# Reading the interface between a minibinder and KaiA

Target, the C-terminal domain of the circadian clock protein KaiA from Thermosynechococcus vestitus: DTAFFFRRMSPADKRKLLDELRSIYRTIVLEYFNTDAKVNERIDEFVSKAFFADISVSQVLEIHVELMDTFSKQLKLEGRSEDILLDYRLTLIDVIAHLCEMYRRSIPR

Starting design, a 77-residue minibinder: PSAAERAEKREGITWREELEAIYAVFKLVENAEFEEAEELAEKAWDEGKLDDQEAELPEEVAEVYELAYEAEEEAAQ

Predicted structure:
């Protein structure tokens, strides 16, 4: 049944799920280029939650843009270049690829 | 465009321009407008807005969505 799918959730449940996803995604972005971090576990957590709730790729993009907007405002206040935000595209692509693989594996054989 | 031409265009791309291009392509994919998504991704790649992985990933997602869409139609028959 699809009762737990994001599209069919109450507004309150949608907000709660998105807040959870936003929190995990922020951690992924902040840890992605840290050689000591275990970011793959965070990516798996994010992708699993997103997949089982049927979160779309465009929703993932919206989460990413929202975070980049937040970082952009901080960088501007500090007078720093925003070029570093381009590098986070690598994180986005990796997360989307993992989500896509979840979908691919779910298609009946 | 040549690799040098693309590299020069890519130097001028902001993070917002890149994400806007990615978002536009994936919206087309989600609306099952797969041919339009491919064309937009190629154009954005030519303009330096997307790198190779960013241009290829929407195609991979579109292929999966097409398979899921076809499976759903078969089950409905």
């Amino acid at each position: 049944d699809t009762a737990f799918f994001f599209r069919r959730m109450s507004p309150a449940d949608k907000r709660k799920l998105l807040d959870e996803l936003r929190s995990i995604y922020r951690t992924i972005v902040l840890e992605y280029f840290n050689t000591d971090a275990k970011v793959n576990e965070r990516i798996d957590e994010f992708v699993s939650k997103a997949f089982f709730a049927d979160i779309s790729v465009s929703q993932v993009l919206e989460i990413h843009v929202e975070l980049m907007d937040t970082f952009s405002k901080q960088l501007k206040l500090e007078g720093r270049s925003e070029d570093i935000l381009l590098d986070y595209r690598l994180t986005l692509i990796d997360v989307i690829a993992h989500l896509c693989e979840m979908y691919r594996r779910s298609i009946p054989r | 465009p040549s690799a040098a031409e693309r590299a020069e265009k890519r130097e001028g791309i902001t993070w917002r321009e890149e994400l806007e291009a990615i978002y536009a392509v994936f919206k087309l994919v989600e609306n099952a407008e797969f041919e339009e998504a491919e064309e937009l991704a190629e154009k954005a790649w030519d303009e330096g807005k997307l790198d190779d992985q960013e241009a290829e990933l929407p195609e991979e997602v579109a292929e999966v969505y097409e398979l899921a869409y076809e499976a759903e139609e078969e089950a409905a028959q």

The site on KaiA is mostly helical, with hydrophobic residues such as L61, I93 and I96 bordered by charged ones such as D69, R89 and R104. The binder covers it mainly with helices 2 and 4. Every structure and outcome described here is computed, not measured.

Substitutions are always in the binder. Each variant is made from, and compared with, the parent, meaning the best design so far.

## Helices 2 and 4 and the loops

What happens with Y23L, in helix 2?

Prediction: Computed binding stays about the same, and the parent is kept. Tyrosine lies against target L61 and E62 and hydrogen-bonds to E62, whereas leucine keeps only the L61 contact. The hydrogen bond appears dispensable.

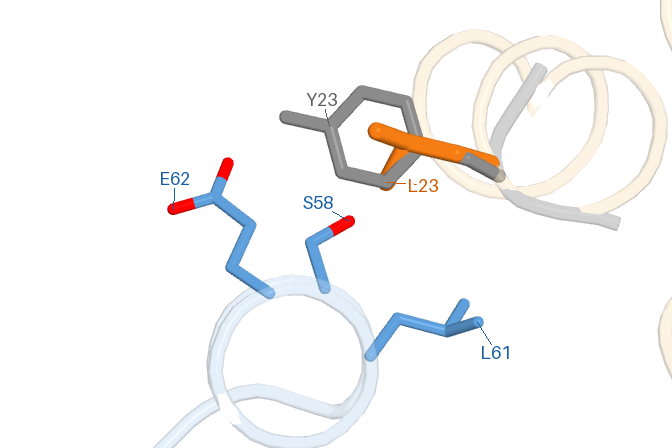
Y23L beside target S58, L61 and E62, with the old side chain gray, the new one orange and target residues blue. Here and below, any dashes link polar atoms that lie close in one sampled model; the discussion ignores those that don't recur across predictions.

How does E54Q + V64Y, in helix 4, fare?

Prediction: It is predicted to bind far worse and is dropped. In the parent, E54 forms a salt bridge with target R89, and V64 sits against target C100, Y103 and R104. Lost charge or added bulk could be responsible, but the variant cannot be placed reliably on KaiA, so its contacts are unknown.

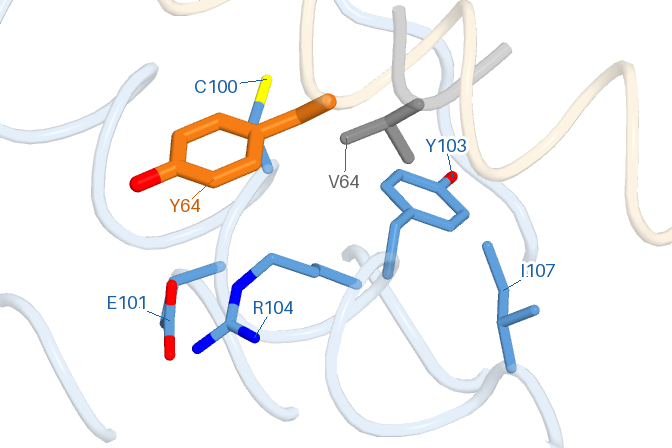
V64Y with target C100, Y103 and R104.

Does the loop substitution K49Y make a difference?

Prediction: Computed binding goes down slightly, so K49 stays. Neither side chain touches KaiA consistently. Binder I22 and Y23 lose contact with target L61, but the contacts do not reveal how a loop change would cause that.

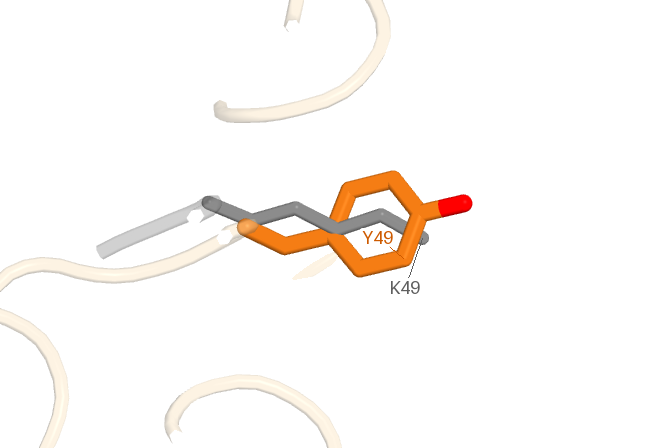
K49Y, with no target residue near enough to draw.

What follows from S2T + I22M, in a loop and helix 2?

Prediction: This variant is predicted to bind better and becomes the parent. Binder position 2 makes no lasting contact either way, while position 22 switches from target L61 to L92. Methionine's longer, flexible chain may suit this hydrophobic patch, though the pair does not separate the substitutions.

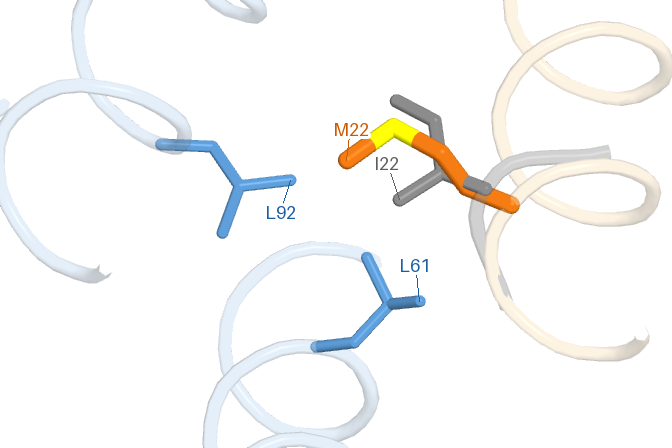
I22M with target L61 and L92.

What does Y23L do with M22 as its neighbor?

Prediction: Computed binding is again about level, and Y23 stays. Leucine touches target S58, L61 and E62, as tyrosine does, but cannot form the hydrogen bond to E62. Covering this surface seems sufficient.

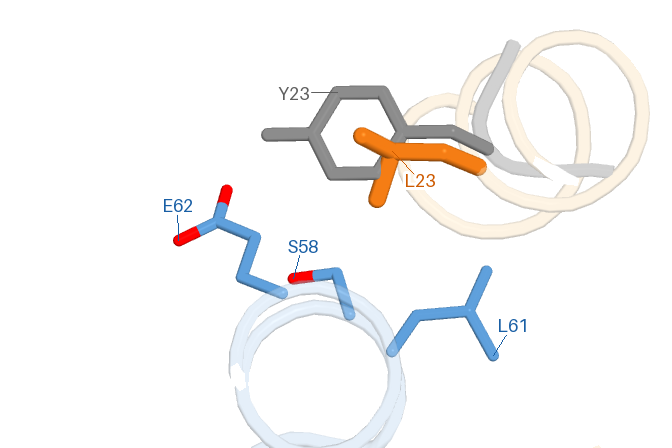
Y23L alongside target S58, L61 and E62.

## Around target C100 and R89

How does E60F, in helix 4, compare with the parent?

Prediction: There is little change in computed binding, and the variant is set aside. Glutamate's salt bridge with target R104 gives way to a ring resting on target A97 and C100, plausibly an even trade.

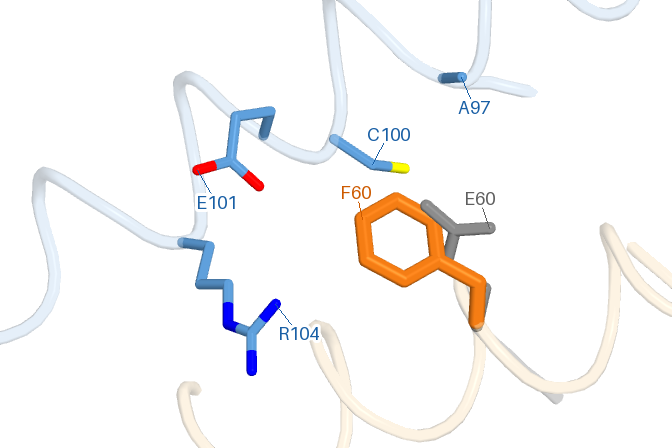
E60F among target A97, C100, E101 and R104.

What is the effect of E54L, earlier in the same helix?

Prediction: Computed binding goes up, and L54 is carried forward. Leucine keeps glutamate's contacts with target R89 and I93 but gives up the salt bridge. A nonpolar side chain may suit the isoleucine and the arginine's hydrocarbon stem, while binder E18 and D51 remain to balance the charge.

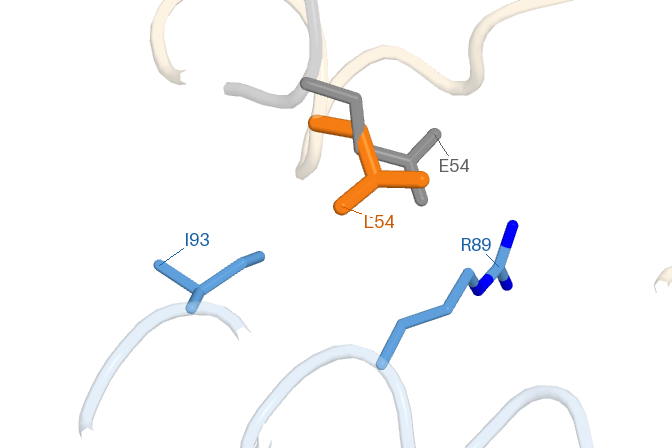
E54L with target R89 and I93.

What about E60F + A68R, both in helix 4?

Prediction: The pair is predicted to bind better and becomes the parent. F60 again exchanges the bridge to target R104 for contact with target A97 and C100. Where alanine only grazes target I107, R68 forms a salt bridge with target D54 and lies along target Y103. Since E60F alone is neutral, A68R is the likelier contributor, although that comparison uses an earlier parent.

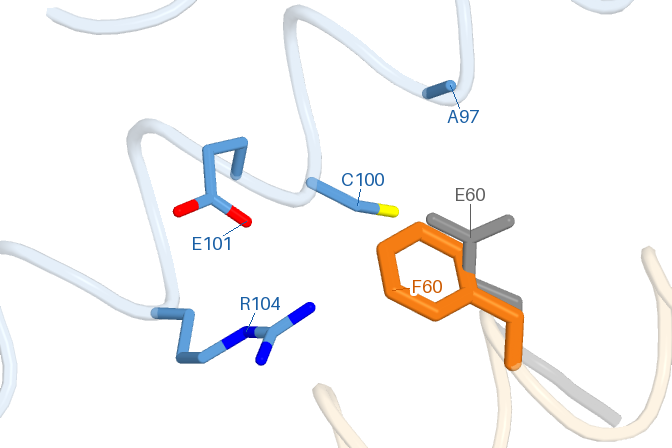
E60F near target A97, C100, E101 and R104.

## Target R89 and the edge at S56 to S58

Where does R10G + E18Q, in helices 1 and 2, lead?

Prediction: Computed binding goes down, and the parent stands. Glycine removes a positive charge near target R89, while Q18 replaces a salt bridge to that arginine with a hydrogen bond. Glycine also tends to destabilize helices, which might outweigh any relief from repulsion.

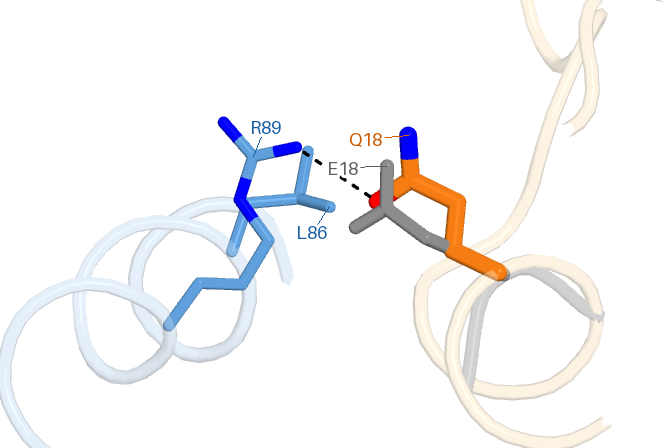
E18Q with target L86 and R89.

How does E30D + R68K, which preserves both charges, turn out?

Prediction: It is predicted to bind worse and is discarded. E30, in helix 2, hydrogen-bonds to target S56 and S58, including the S58 backbone; the shorter aspartate keeps only a bond to the S58 side chain. K68 retains arginine's contacts with target D54 and Y103. Lost reach at position 30 is a plausible cause, but is not isolated.

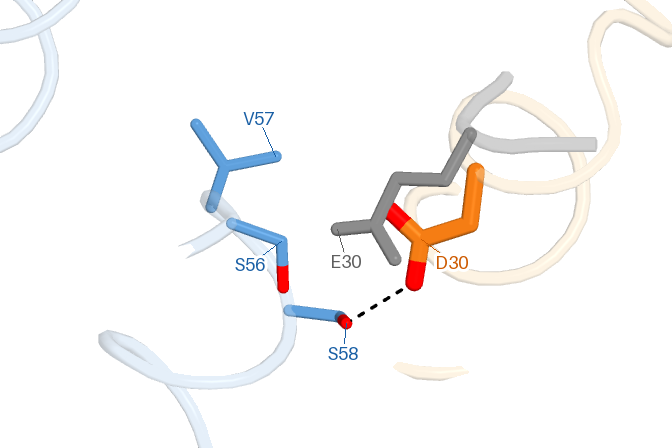
E30D with target S56, V57 and S58.

What results from T2S + E18Q?

Prediction: Computed binding holds about steady, and the parent is unchanged. Binder position 2 still has no regular partner, and Q18 again trades the salt bridge with target R89 for a hydrogen bond. That trade seems tolerable, which points to R10G as the likelier liability in R10G + E18Q.

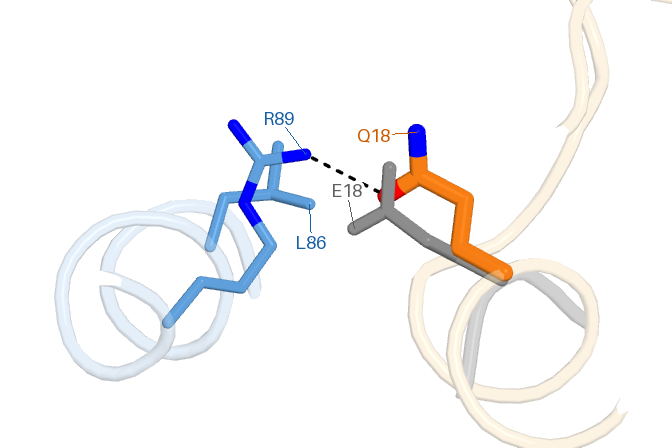
E18Q beside target L86 and R89.

What does R16Q + E30H do at opposite ends of helix 2?

Prediction: Computed binding goes down sharply, and neither substitution is kept. Glutamine loses arginine's salt bridge with target D69. Histidine merely brushes target S56, without glutamate's hydrogen bonds. The helix may be losing an anchor at each end, in unknown proportions.

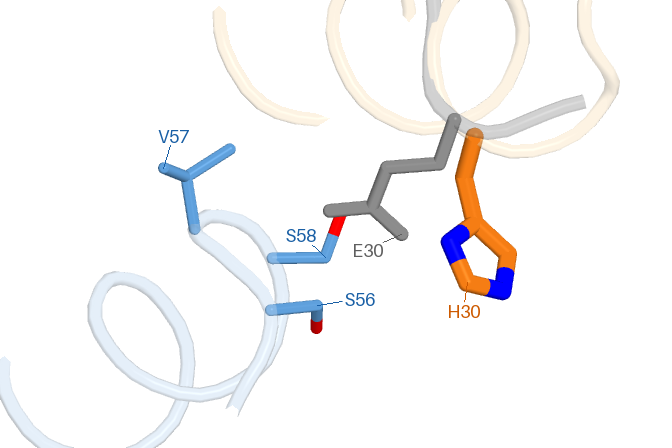
E30H near target S56, V57 and S58.

How does the design respond to E30I + Y65T?

Prediction: The variant is predicted to bind far worse and is dropped. Isoleucine's side chain cannot hydrogen-bond and scarcely reaches target S58. In helix 4, Y65 rests against target V57 and hydrogen-bonds to its backbone, whereas threonine has no stable contact. Both substitutions strip bonds from the same edge, which may explain the size of the loss.

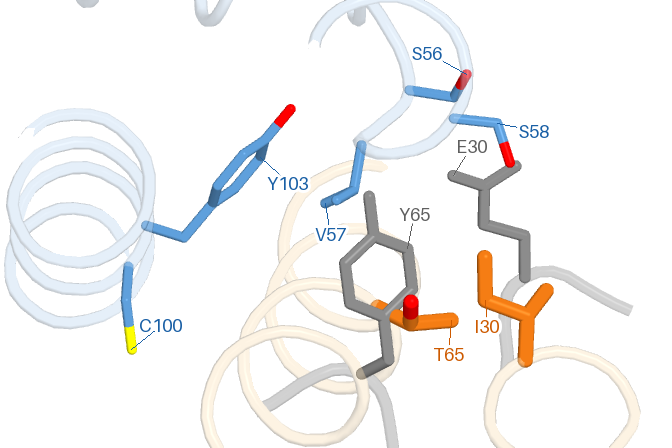
E30I + Y65T with target S56, V57, S58, C100 and Y103.

And E30L + L67F, in helices 2 and 4?

Prediction: Computed binding goes down, so the parent remains. L30 touches target S56 but offers none of glutamate's hydrogen bonds, and position 67 only skims target I107 with either side chain. Every replacement of E30 so far accompanies a loss, suggesting that its bonds matter, though each comes with another substitution.

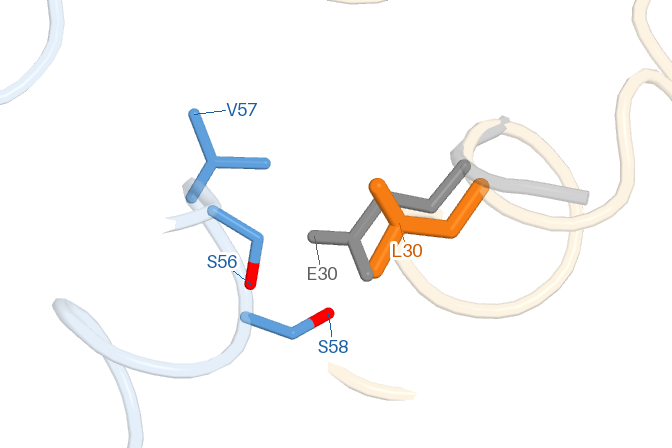
E30L beside target S56, V57 and S58.

## From target R89 across L61 to V57

What comes of E18L + L54D, both facing target R89?

Prediction: This pair is predicted to bind slightly better and becomes the parent. L18 gives up the salt bridge to target R89 but lies against both that arginine and target L86. Binder D54 gains a bridge to the same arginine while losing leucine's nonpolar contacts, including target I93. Acid and leucine effectively swap places, so the best choice at one position may depend on the other.

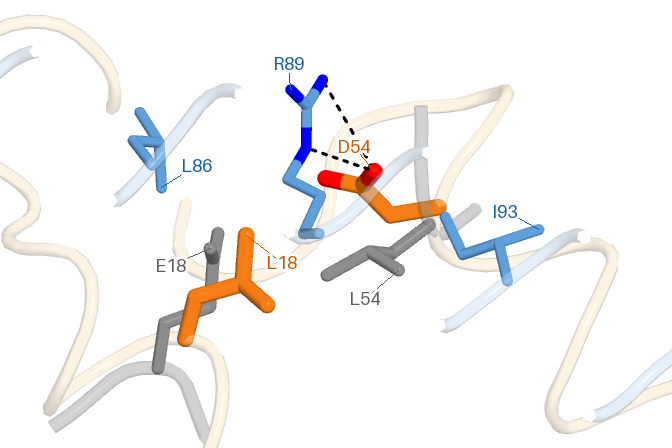
E18L + L54D with target L86, R89 and I93.

How does T14S + E59D, in a loop and helix 4, compare?

Prediction: Computed binding goes down, and the variant is not kept. Either side chain at position 14 hardly meets target L86, and neither acid at 59 engages KaiA steadily. These contacts do not explain the result.

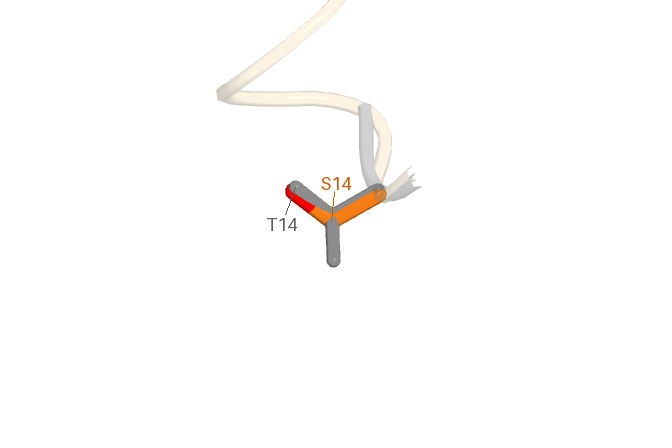
T14S, with no target residue close enough to show.

What is the outcome of D51Q + Y65F, also in a loop and helix 4?

Prediction: It is predicted to bind far worse, leaving the parent in place. Q51 turns a salt bridge with target R89 into a hydrogen bond. F65 still touches target V57 but lacks the hydroxyl that bonds to its backbone. Either polar interaction, or both, could account for the drop.

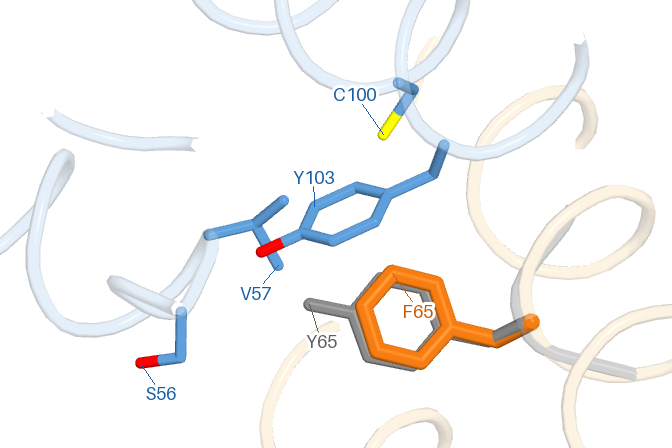
Y65F among target S56, V57, C100 and Y103.

What does L19F do in helix 2?

Prediction: Computed binding goes down, so L19 stays. Phenylalanine keeps leucine's contacts with target L61, H64 and V65 and also reaches target R89 and L92. Meanwhile binder L18 loses its contact with that arginine, and binder D51 loses its salt bridge to it. The larger ring may push the arginine away from its partners.

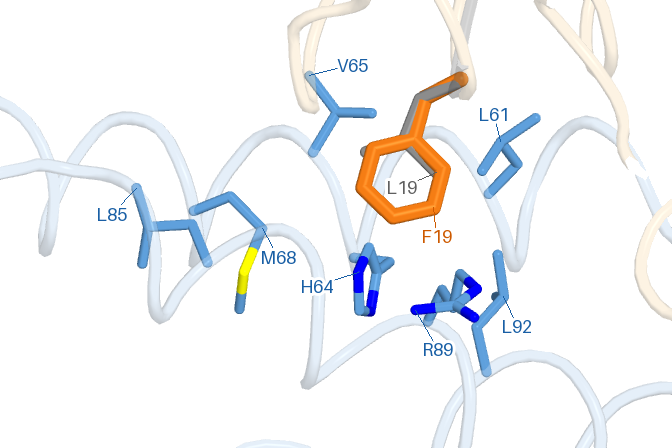
L19F with target L61, H64, V65, R89 and L92.

How does F26L + D54W, in binder helices 2 and 4, fare?

Prediction: The variant is predicted to bind worse and is set aside. F26 nestles against target V57, S58, L61 and I96, a patch that leucine barely reaches. W54 touches target R89 and I93 but forfeits aspartate's salt bridge. An underfilled patch, crowding near the arginine, or both may be responsible.

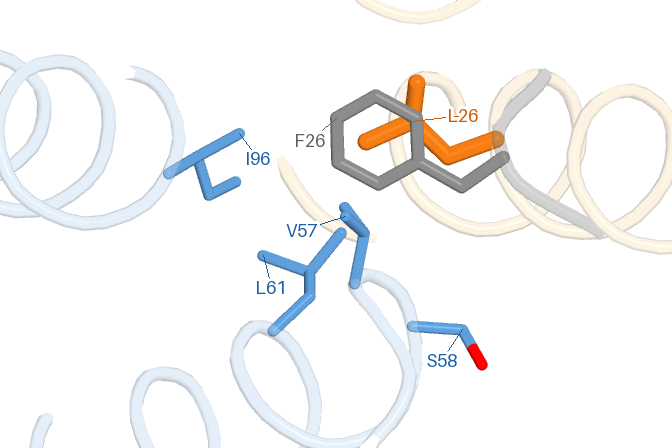
F26L with target V57, S58, L61 and I96.

## The whole interface

The best design overall carries S2T + E18L + I22M + E54D + E60F + A68R and is predicted to bind far better than the start, with a confidently modelled interface.

Final sequence: PTAAERAEKREGITWRELLEAMYAVFKLVENAEFEEAEELAEKAWDEGKLDDQDAELPEFVAEVYELRYEAEEEAAQ

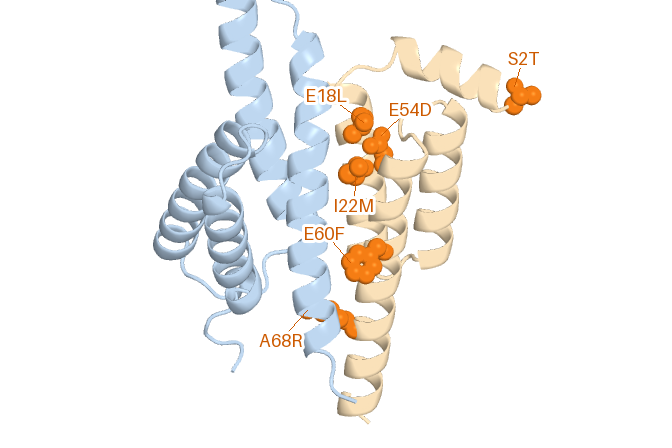
The final complex, with KaiA pale blue, the binder pale orange and side chains that differ from the start as orange spheres.

The predictions favor a hydrophobic face with polar anchors around it. In helix 2, binder W15, L19, M22 and F26 cover the target surface running from L85 and M68 to L61 and I96, and position 23 accepts tyrosine or leucine. In helix 4, binder L57, F60, V61 and V64 follow the target helix from I93 to R104.

At the edges, the favored designs keep binder E30 and Y65 to hydrogen-bond with target V57 and S58, an arginine at 16 for target D69, and another at 68 for target D54. Around target R89 they mix acids with a nonpolar side chain: binder D51, plus a leucine and an acid shared between positions 18 and 54. Most of these preferences are inferred from paired substitutions.

The predictions argue against variants that strip the edge hydrogen bonds, put phenylalanine at binder position 19, or introduce glycine into helix 1. Shrinking F26, neutralizing D51 and placing large aromatics at 54 or 64 also merit caution, since each appears in a pair predicted to bind worse.